# Tuning an antibody against a putative pterin-4-alpha-carbinolamine dehydratase

The antibody Fv studied here covers the C-terminal helix, and neighboring helix, strand and loop segments, of a putative pterin-4-alpha-carbinolamine dehydratase from Capsulimonas corticalis. All structures and binding outcomes below are computed, not measured.

Target sequence: MISDRENLGMMISTVSFDAIKEGDSRMRYPTLTEAEIEEHLQRVPMWTRDGNMLVRTFQFKDFIQALQFVNQAAETAESINHHPDIDIRYNKVTFRLTTHDSGGLTIHDFELAAASDDFADTILG

Starting antibody: VH: QVQLVQSGGGVVQPRRSLRLSCAASGFTVNTDSMHWVRQAPGKGLEWVAVIKPSYEREYYADSVKGRFTVSRDNSKNTLYLQMNSLRAEDTSVYYCARKKSQTQATEPDSEDRMTWGQGTLVTVSS VL: QPVLTQPPSASGSPGQRVTISCSGSSSNIGSFHVNWYQQLPGTAPKLLIYSDDERPSGVPDRFSGSKSGTSASLAISGLQSEDEAVYYCAAYDARSLHSLVFGGGTKLTVL

Predicted structure:
């Protein structure tokens, strides 16, 4: 349990902190460039870009699996203080990710996308 | 045909290190979850670690956290388990295993959903 | 100690039916699919049943799986001498992200 969060946080922190060190002590993360977004999208190929948002609809076997997915993803969202817009339609869950405070996509959006993909894979089995 | 061929086992003293290798063929090692599972002599199966395909996130059993590191080299299509600070209780046959990723509930099932390597013995002995 | 509970042994005569139980909890079998693995003496485990009750190609239909609540069962009908092996149930467990938990294994003897 702790190792999973530490590994994800360490990976995200390494990438994110390098980008933040440019001289402002505030906790605002820089938006990714268009080239960086395209590179990261290749690593989460089930996600699509809709303007400044990442979007994926997950389809599960039933409502219980869908809720299980949401609850597991919520743990990660809380630990990194970064939350998706969530729409649940029976066995389908749509996540929409963006970093509102930064006005676009940041590495945290991709961190949550990847964690969500991993939870879905584990639940589906 | 999906295959996993393991190497790197042997006899090693306590507190020493050993690296296991698991060469994959028939799939790309970075597309699926890759697990390490061990089996102490005469005992059952115990999960050790997994590396996930997206951003190579790693998860470990409590018994090996901080001592073992799972990794992969995509250019060699090979999975590794670096085992540091070895203890007598780490003595086991170590298996690598591939779990084919599933992205949607409607995705077709497959007979090669979980494929195991042949295993390699690690003996930690004074 | 294994997280999932299986009987340590089972036996039957050729042609008979044997059932192997696997008991877990809401964090594993109650939440995730169950796989069954067959381990013949001196070999790696082999996937026998996936997704609770599905058979991979090449596994005879005399092997069947089922799941109810937090328990799973493997049934083997028409027992043959080559079925003598250790059988493991497995599932993911929510208490440790993306971890697999196994039963202790059931050694099947064909009399």
């Amino acid at each position: 349990m702790i190792s999973d969060r530490e590994n994800l946080g360490m990976m995200i922190s390494t990438v994110s902190f390098d980008a933040i060190k440019e001289g402002d002590s505030r906790m605002r993360y820089p938006t990714l460039t268009e080239a960086e977004i395209e590179e990261h999208l290749q690593r989460v190929p089930m996600w699509t870009r809709d303007g400044n948002m990442l979007v994926r609809t997950f389809q599960f076997k039933d409502f219980i699996q869908a809720l299980q997915f949401v609850n597991q993803a919520a743990e990660t969202a809380e630990s990194i203080n970064h939350h998706p817009d969530i729409d649940i339609r029976y066995n389908k869950v749509t996540f929409r990710l963006t970093t509102h405070d930064s006005g676009g996509l940041t590495i945290h959006d991709f961190e949550l996308a990847a964690a969500s993909d991993d939870f879905a894979d584990t639940i589906l089995g | 045909q999906v295959q996993l061929v393991q190497s790197g086992g042997g006899v090693v003293q306590p507190r020493r290190s050993l690296r296991l290798s698991c060469a994959a063929s028939g799939f790309t090692v970075n597309t699926d979850s890759m697990h390490w599972v061990r089996q102490a002599p005469g005992k059952g199966l115990e999960w050790v670690a997994v590396i996930k395909p997206s951003y190579e996130r790693e998860y470990y059993a409590d018994s090996v956290k901080g001592r073992f590191t799972v990794s992969r080299d995509n250019s060699k299509n090979t999975l590794y388990l670096q085992m540091n600070s070895l203890r007598a209780e780490d003595t086991s046959v170590y298996y690598c295993a591939r779990k084919k990723s599933q992205t949607q509930a409607t995705e077709p099932d497959s007979e090669d959903r979980m494929t195991w390597g042949q295993g390699t013995l690690v003996t930690v002995s004074s | 100690q294994p997280v999932l509970t299986q009987p340590p042994s089972a036996s039957g005569s050729p042609g008979q039916r044997v059932t192997i139980s696997c008991s877990g909890s809401s964090s594993n079998i109650g939440s995730f699919h169950v796989n069954w693995y067959q381990q013949l003496p001196g070999t790696a485990p082999k996937l026998l049943i996936y997704s609770d009750d599905e058979r991979p190609s090449g596994v005879p239909d005399r092997f069947s799986g089922s799941k109810s609540g937090t328990s799973a069962s493997l049934a083997i009908s028409g027992l043959q001498s080559e079925d003598e092996a250790v059988y493991y149930c497995a599932a993911y467990d929510a208490r440790s992200l993306h971890s697999l938990v196994f039963g202790g294994g059931t050694k099947l003897t064909v009399l």

Antibody residues carry H: or L: for the heavy or light chain, numbered sequentially along each, while target residues have no prefix. Each round mutates the current lead, initially the starting antibody.

## Round 1: H:A105R + L:S96T

Provided H:A105R + L:S96T are present, the antibody's hold is predicted to loosen. In CDR-H3, H:A105 pairs its backbone with Q59 and rests against F60 and K61, whereas arginine finds no stable partner. A long, positive side chain may be unwelcome beside K61. Neither residue at L:96 makes lasting contact.

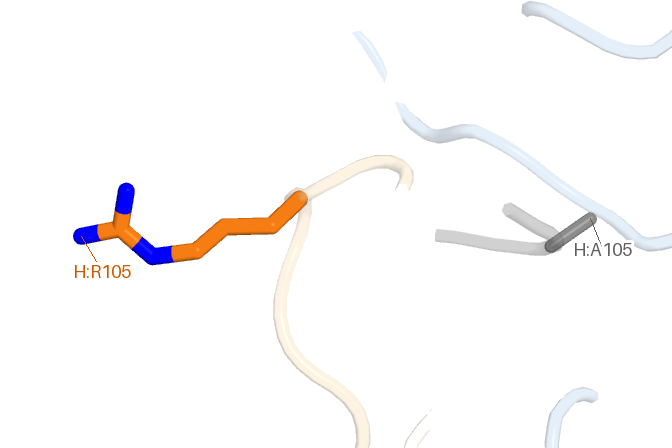
H:A105R, with no target residue near enough to draw; close-ups show old side chains in gray, new ones in orange and target residues in blue. Only one of the repeated predictions is pictured each time, with dashes for its possible hydrogen bonds; the text follows the consensus of the predictions, so the two can differ.

## Round 2: H:S33N + H:A105P

Applied to the current lead, H:S33N + H:A105P is predicted to favor binding. In CDR-H1, serine only grazes D121, while asparagine hydrogen-bonds to it. Proline, lacking a backbone NH, gives up the bond to Q59 but nestles against Q59, F60, K61 and L124. Either change could supply the gain, and both pass into the new lead.

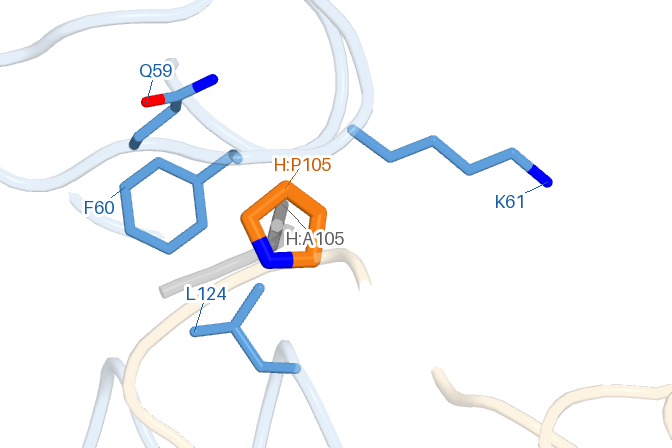
H:A105P beside Q59, F60, K61 and L124.

## Round 3: H:Y59G + L:S31R

When it comes to H:Y59G + L:S31R, modelled binding gets much worse. Glycine removes a light touch on D118. In CDR-L1, arginine loses the backbone hydrogen bond from L:S31 to Q68 and merely brushes Q72. The antibody shifts, so the damage may reach beyond these sites.

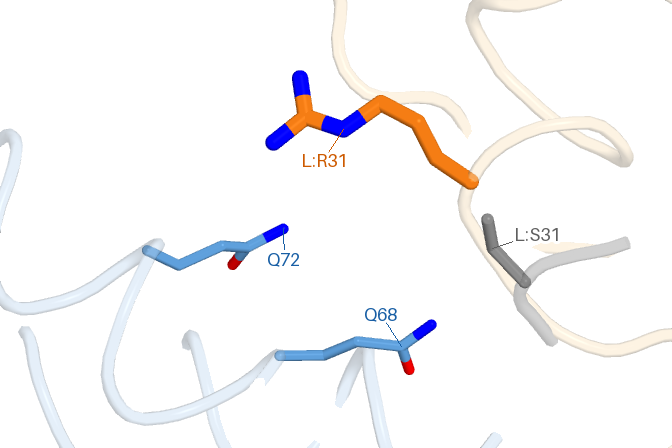
L:S31R with Q68 and Q72.

## Round 4: H:Y59W + L:F32N

The antibody bearing H:Y59W + L:F32N is predicted to stick less well than the current lead. Tryptophan trades a marginal contact with D118 for another with R5. L:F32 lies against T122 and I123, but the small, polar asparagine only skims Q72 and T122. Lost nonpolar packing is a plausible cause, though the pose also moves.

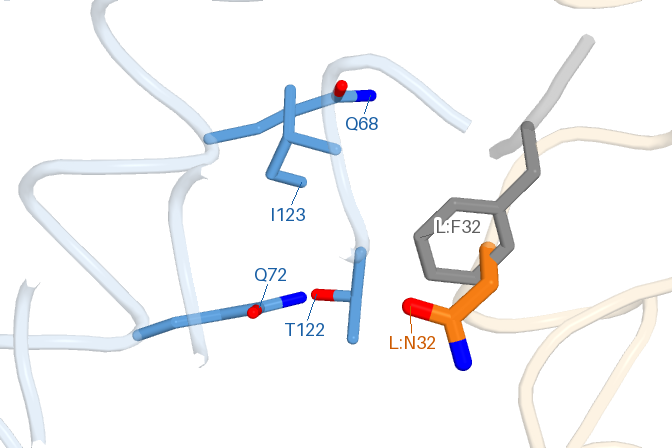
L:F32N with Q68, Q72, T122 and I123.

## Round 5: H:N33S + H:P105G

Carrying H:N33S + H:P105G, the antibody is predicted to bind much like the current lead, which stays in place. In a shifted pose, serine also hydrogen-bonds to D121, and glycine replaces proline's packing with a backbone bond to T57. Both positions seem to allow more than one compact solution.

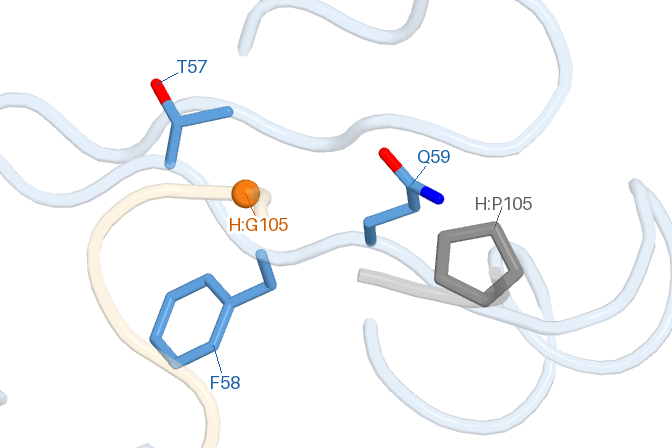
H:P105G near T57, F58 and Q59, with the old antibody overlaid on the new pose.

## Round 6: L:F32Y + L:Y92T

As for L:F32Y + L:Y92T, the antibody ends up binding worse in the model. Tyrosine at L:32 keeps T122 but loses I123 as the pose shifts. In CDR-L3, the short threonine no longer reaches T122 as L:Y92 does. Thinner aromatic cover on this helix may explain the decline.

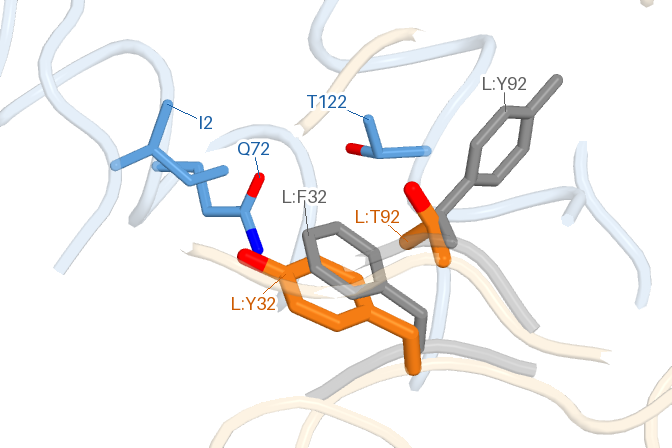
L:F32Y + L:Y92T with I2, Q72 and T122, the old antibody overlaid on the new pose.

## Round 7: H:Y55M + H:K99Q + L:F32V + L:H33L

With H:Y55M + H:K99Q + L:F32V + L:H33L, the predicted hold loosens sharply. Methionine packs among R43, V44, F110 and A114 but loses tyrosine's hydrogen bond to H40. Glutamine preserves the bond from H:99 to the G125 backbone. Valine scarcely reaches T122, and leucine meets I123 but cannot reproduce histidine's bond to Q65. The antibody shifts, and the new nonpolar contacts apparently fail to cover these losses.

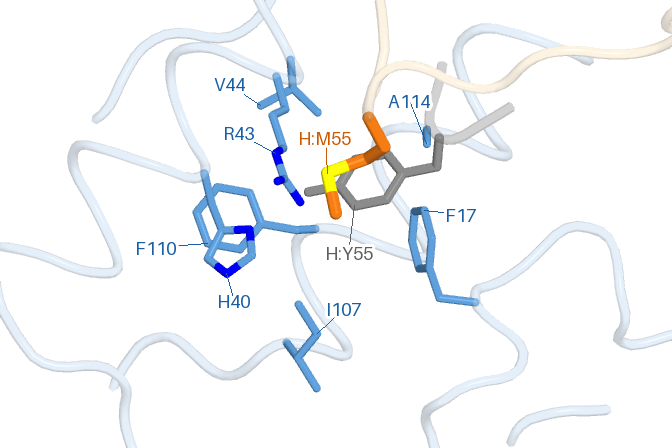
H:Y55M among H40, R43, V44, F110 and A114.

## Round 8: L:F32W + L:H98S

Applied to the current lead, L:F32W + L:H98S strongly disfavors predicted binding. Tryptophan retains T122 and I123 and adds Q72. Serine abandons the packing of L:H98 against D118 and F119 and its hydrogen bond to T122. That uncompensated loss may be responsible, but so may the larger ring, since the pose changes.

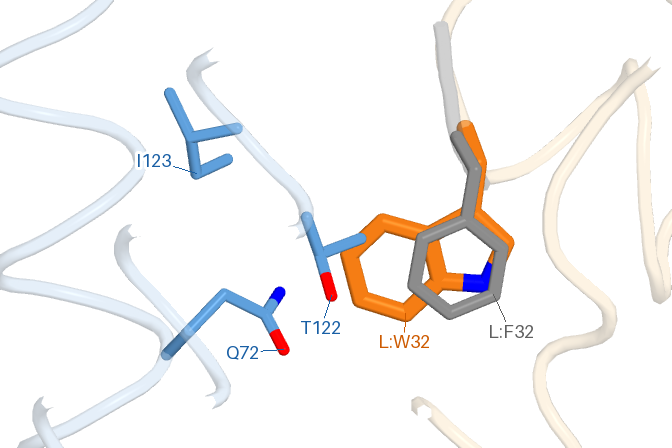
L:F32W with Q72, T122 and I123, the old antibody overlaid on the new pose.

## Round 9: H:K52R + H:E56G + H:S101R + L:H33Y

With H:K52R + H:E56G + H:S101R + L:H33Y, computed binding gets better. In CDR-H2, H:K52 rests on D118 and forms a salt bridge with D121. Arginine's broad guanidinium group bridges both aspartates and hydrogen-bonds to T122 and the D118 backbone. H:R101 lies against M46 and D121, where serine only grazed D121. L:Y33 keeps the Q65 bond and packs on L124 instead of G125. H:56 stays out of contact.

The pose shifts and L:H98 loses its contacts, perhaps affordably because H:R52 now engages T122, as does the L:L97 backbone. No mutation can be credited alone, and all four enter the new lead.

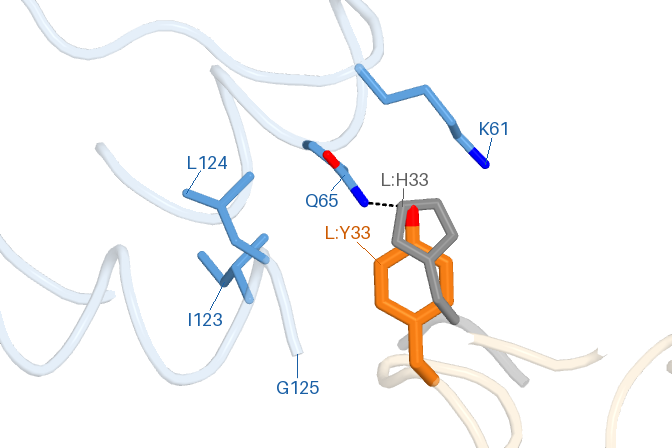
L:H33Y with K61, Q65, I123, L124 and G125.

## Round 10: H:K99R + H:Q104N + L:Y33F + L:S51Y

The antibody bearing H:K99R + H:Q104N + L:Y33F + L:S51Y is expected to stick less well than the current lead. H:R99 exchanges the G125 backbone bond for a D121 salt bridge, and H:104 remains peripheral. L:Y51 adds packing on G125. Phenylalanine keeps L124 but lacks the hydroxyl that bonds Q65, a loss that may outweigh the additions.

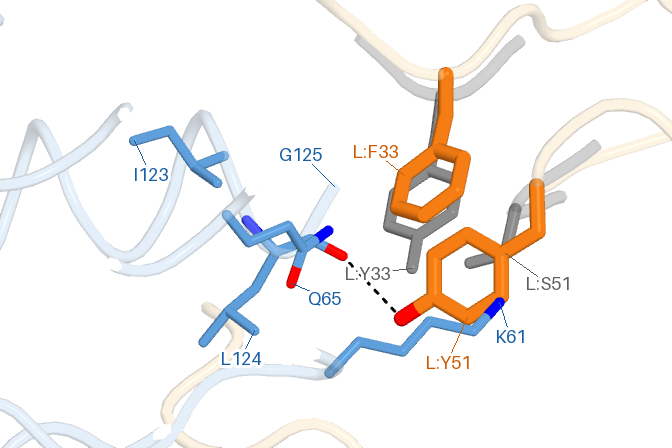
L:Y33F + L:S51Y with K61, Q65, I123, L124 and G125.

## Round 11: H:N33K + H:R101Q + L:F32I + L:L97I

Carrying H:N33K + H:R101Q + L:F32I + L:L97I, the antibody is predicted to be a far weaker binder. H:K33 engages D118, D121 and T122, while H:R52 loses its bonds to D121, T122 and the D118 backbone, suggesting competition for one site. H:Q101 loses M46, and L:I32 loses I123 and hardly meets T122. L:I97 keeps Q72 and F119, but packs on T122 instead of hydrogen-bonding to it.

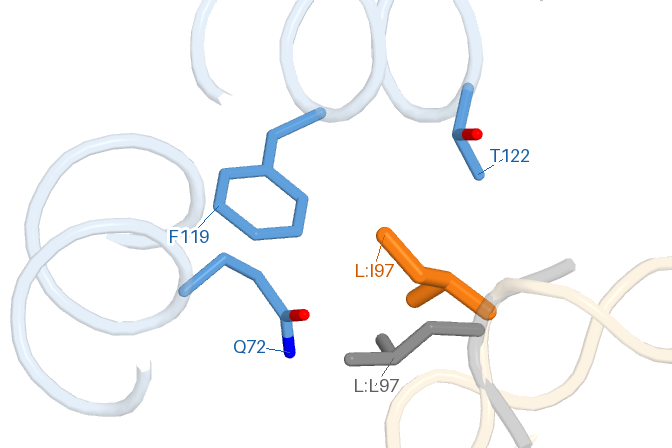
L:L97I with Q72, F119 and T122.

## Round 12: H:N33Y + H:E58Y + H:R113Y + L:Y92H

As for H:N33Y + H:E58Y + H:R113Y + L:Y92H, the antibody ends up with worse predicted binding. H:Y33 hydrogen-bonds to D118 rather than D121, and H:R52 sheds the same bonds as in round 11. A large residue at H:33 may again be crowding it. H:Y58 gains D4, H:Y113 preserves the G125 backbone bond, and L:H92 still rests on T122.

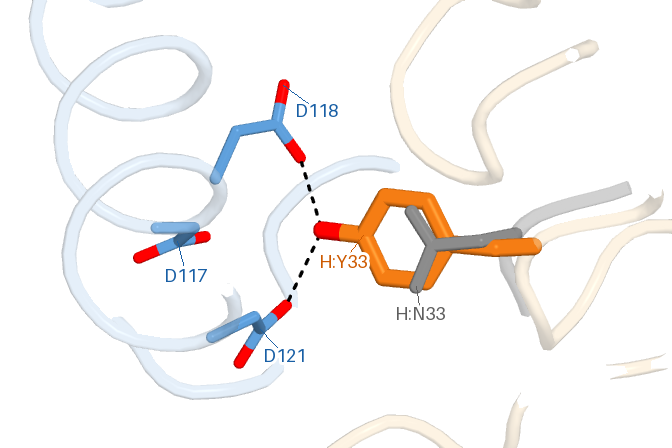
H:N33Y with D117, D118 and D121.

## Round 13: H:E58N + H:Q102D + L:Y33L + L:S51N

Provided H:E58N + H:Q102D + L:Y33L + L:S51N are present, the modelled hold loosens greatly. H:Q102 has a backbone bond to D121 and packs on L124, but aspartate keeps only faint contact, possibly repelled by D121. L:L33 loses Q65, and H:R52 loses its D118 salt bridge. A new bond from L:N51 to the L124 backbone seems insufficient compensation, and H:58 touches nothing steadily.

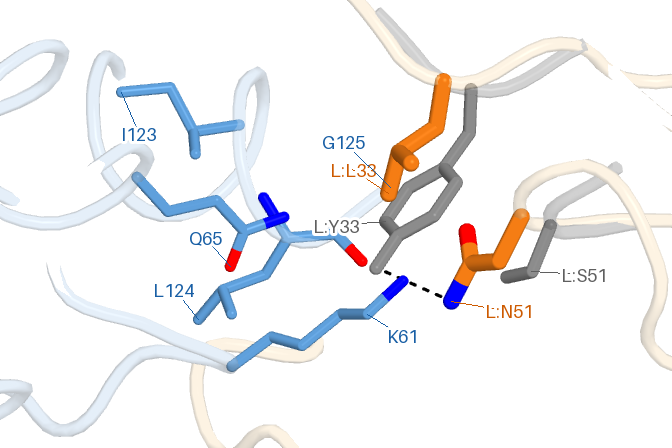
L:Y33L + L:S51N with K61, Q65, I123, L124 and G125.

## Round 14: H:R57E + H:T103N

Applied to the current lead, H:R57E + H:T103N is predicted to be roughly binding-neutral and is not kept. Glutamate drops the contact with A115, while asparagine retains M46 and adds a backbone bond to R56. H:R52 and L:L97 each lose a hydrogen bond involving backbone atoms, so those bonds appear dispensable here.

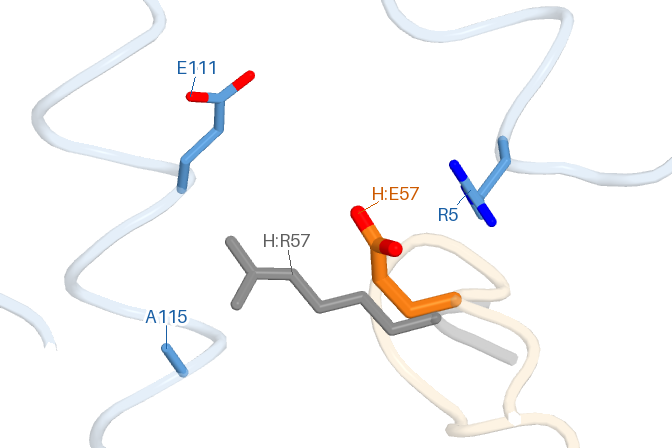
H:R57E with R5, E111 and A115.

## The final lead

The best design comes from round 9 and is predicted, with a confidently modelled interface, to bind better than the start. It carries H:S33N + H:K52R + H:E56G + H:S101R + H:A105P + L:H33Y.

Final antibody: VH: QVQLVQSGGGVVQPRRSLRLSCAASGFTVNTDNMHWVRQAPGKGLEWVAVIRPSYGREYYADSVKGRFTVSRDNSKNTLYLQMNSLRAEDTSVYYCARKKRQTQPTEPDSEDRMTWGQGTLVTVSS VL: QPVLTQPPSASGSPGQRVTISCSGSSSNIGSFYVNWYQQLPGTAPKLLIYSDDERPSGVPDRFSGSKSGTSASLAISGLQSEDEAVYYCAAYDARSLHSLVFGGGTKLTVL

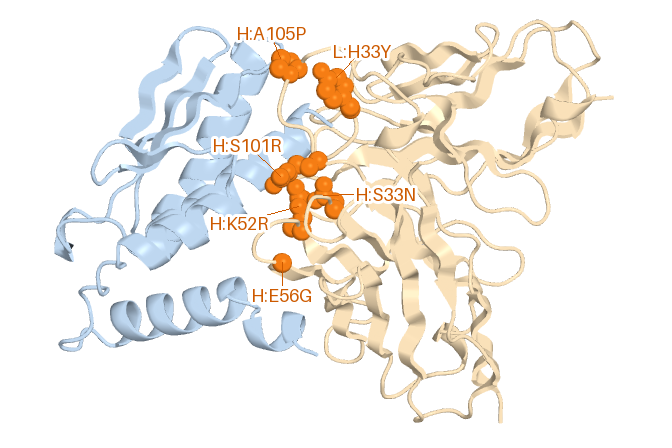
The final complex, with the target pale blue, the antibody pale orange and side chains that differ from the start as orange spheres.

## What this target wants

Because mutations come in groups, these preferences are inferences. The predictions favor a focused grip on the C-terminal helix: arginine at H:52 spanning D118, D121 and T122, beside a small hydrogen-bonding residue at H:33. They favor aromatic cover from L:F32 and L:Y92 over T122, with L:F32 also reaching I123. Every variant replacing L:F32 fares worse, though always alongside other mutations.

Around this core, the models favor a ring at L:33 that can hydrogen-bond to Q65, H:Y55 against H40, H:Q102 along D121 and L124, and a compact residue at H:105. They argue against bulk at H:33, a long positive side chain at H:105, an acid at H:102, and added contacts that displace those already holding the helix.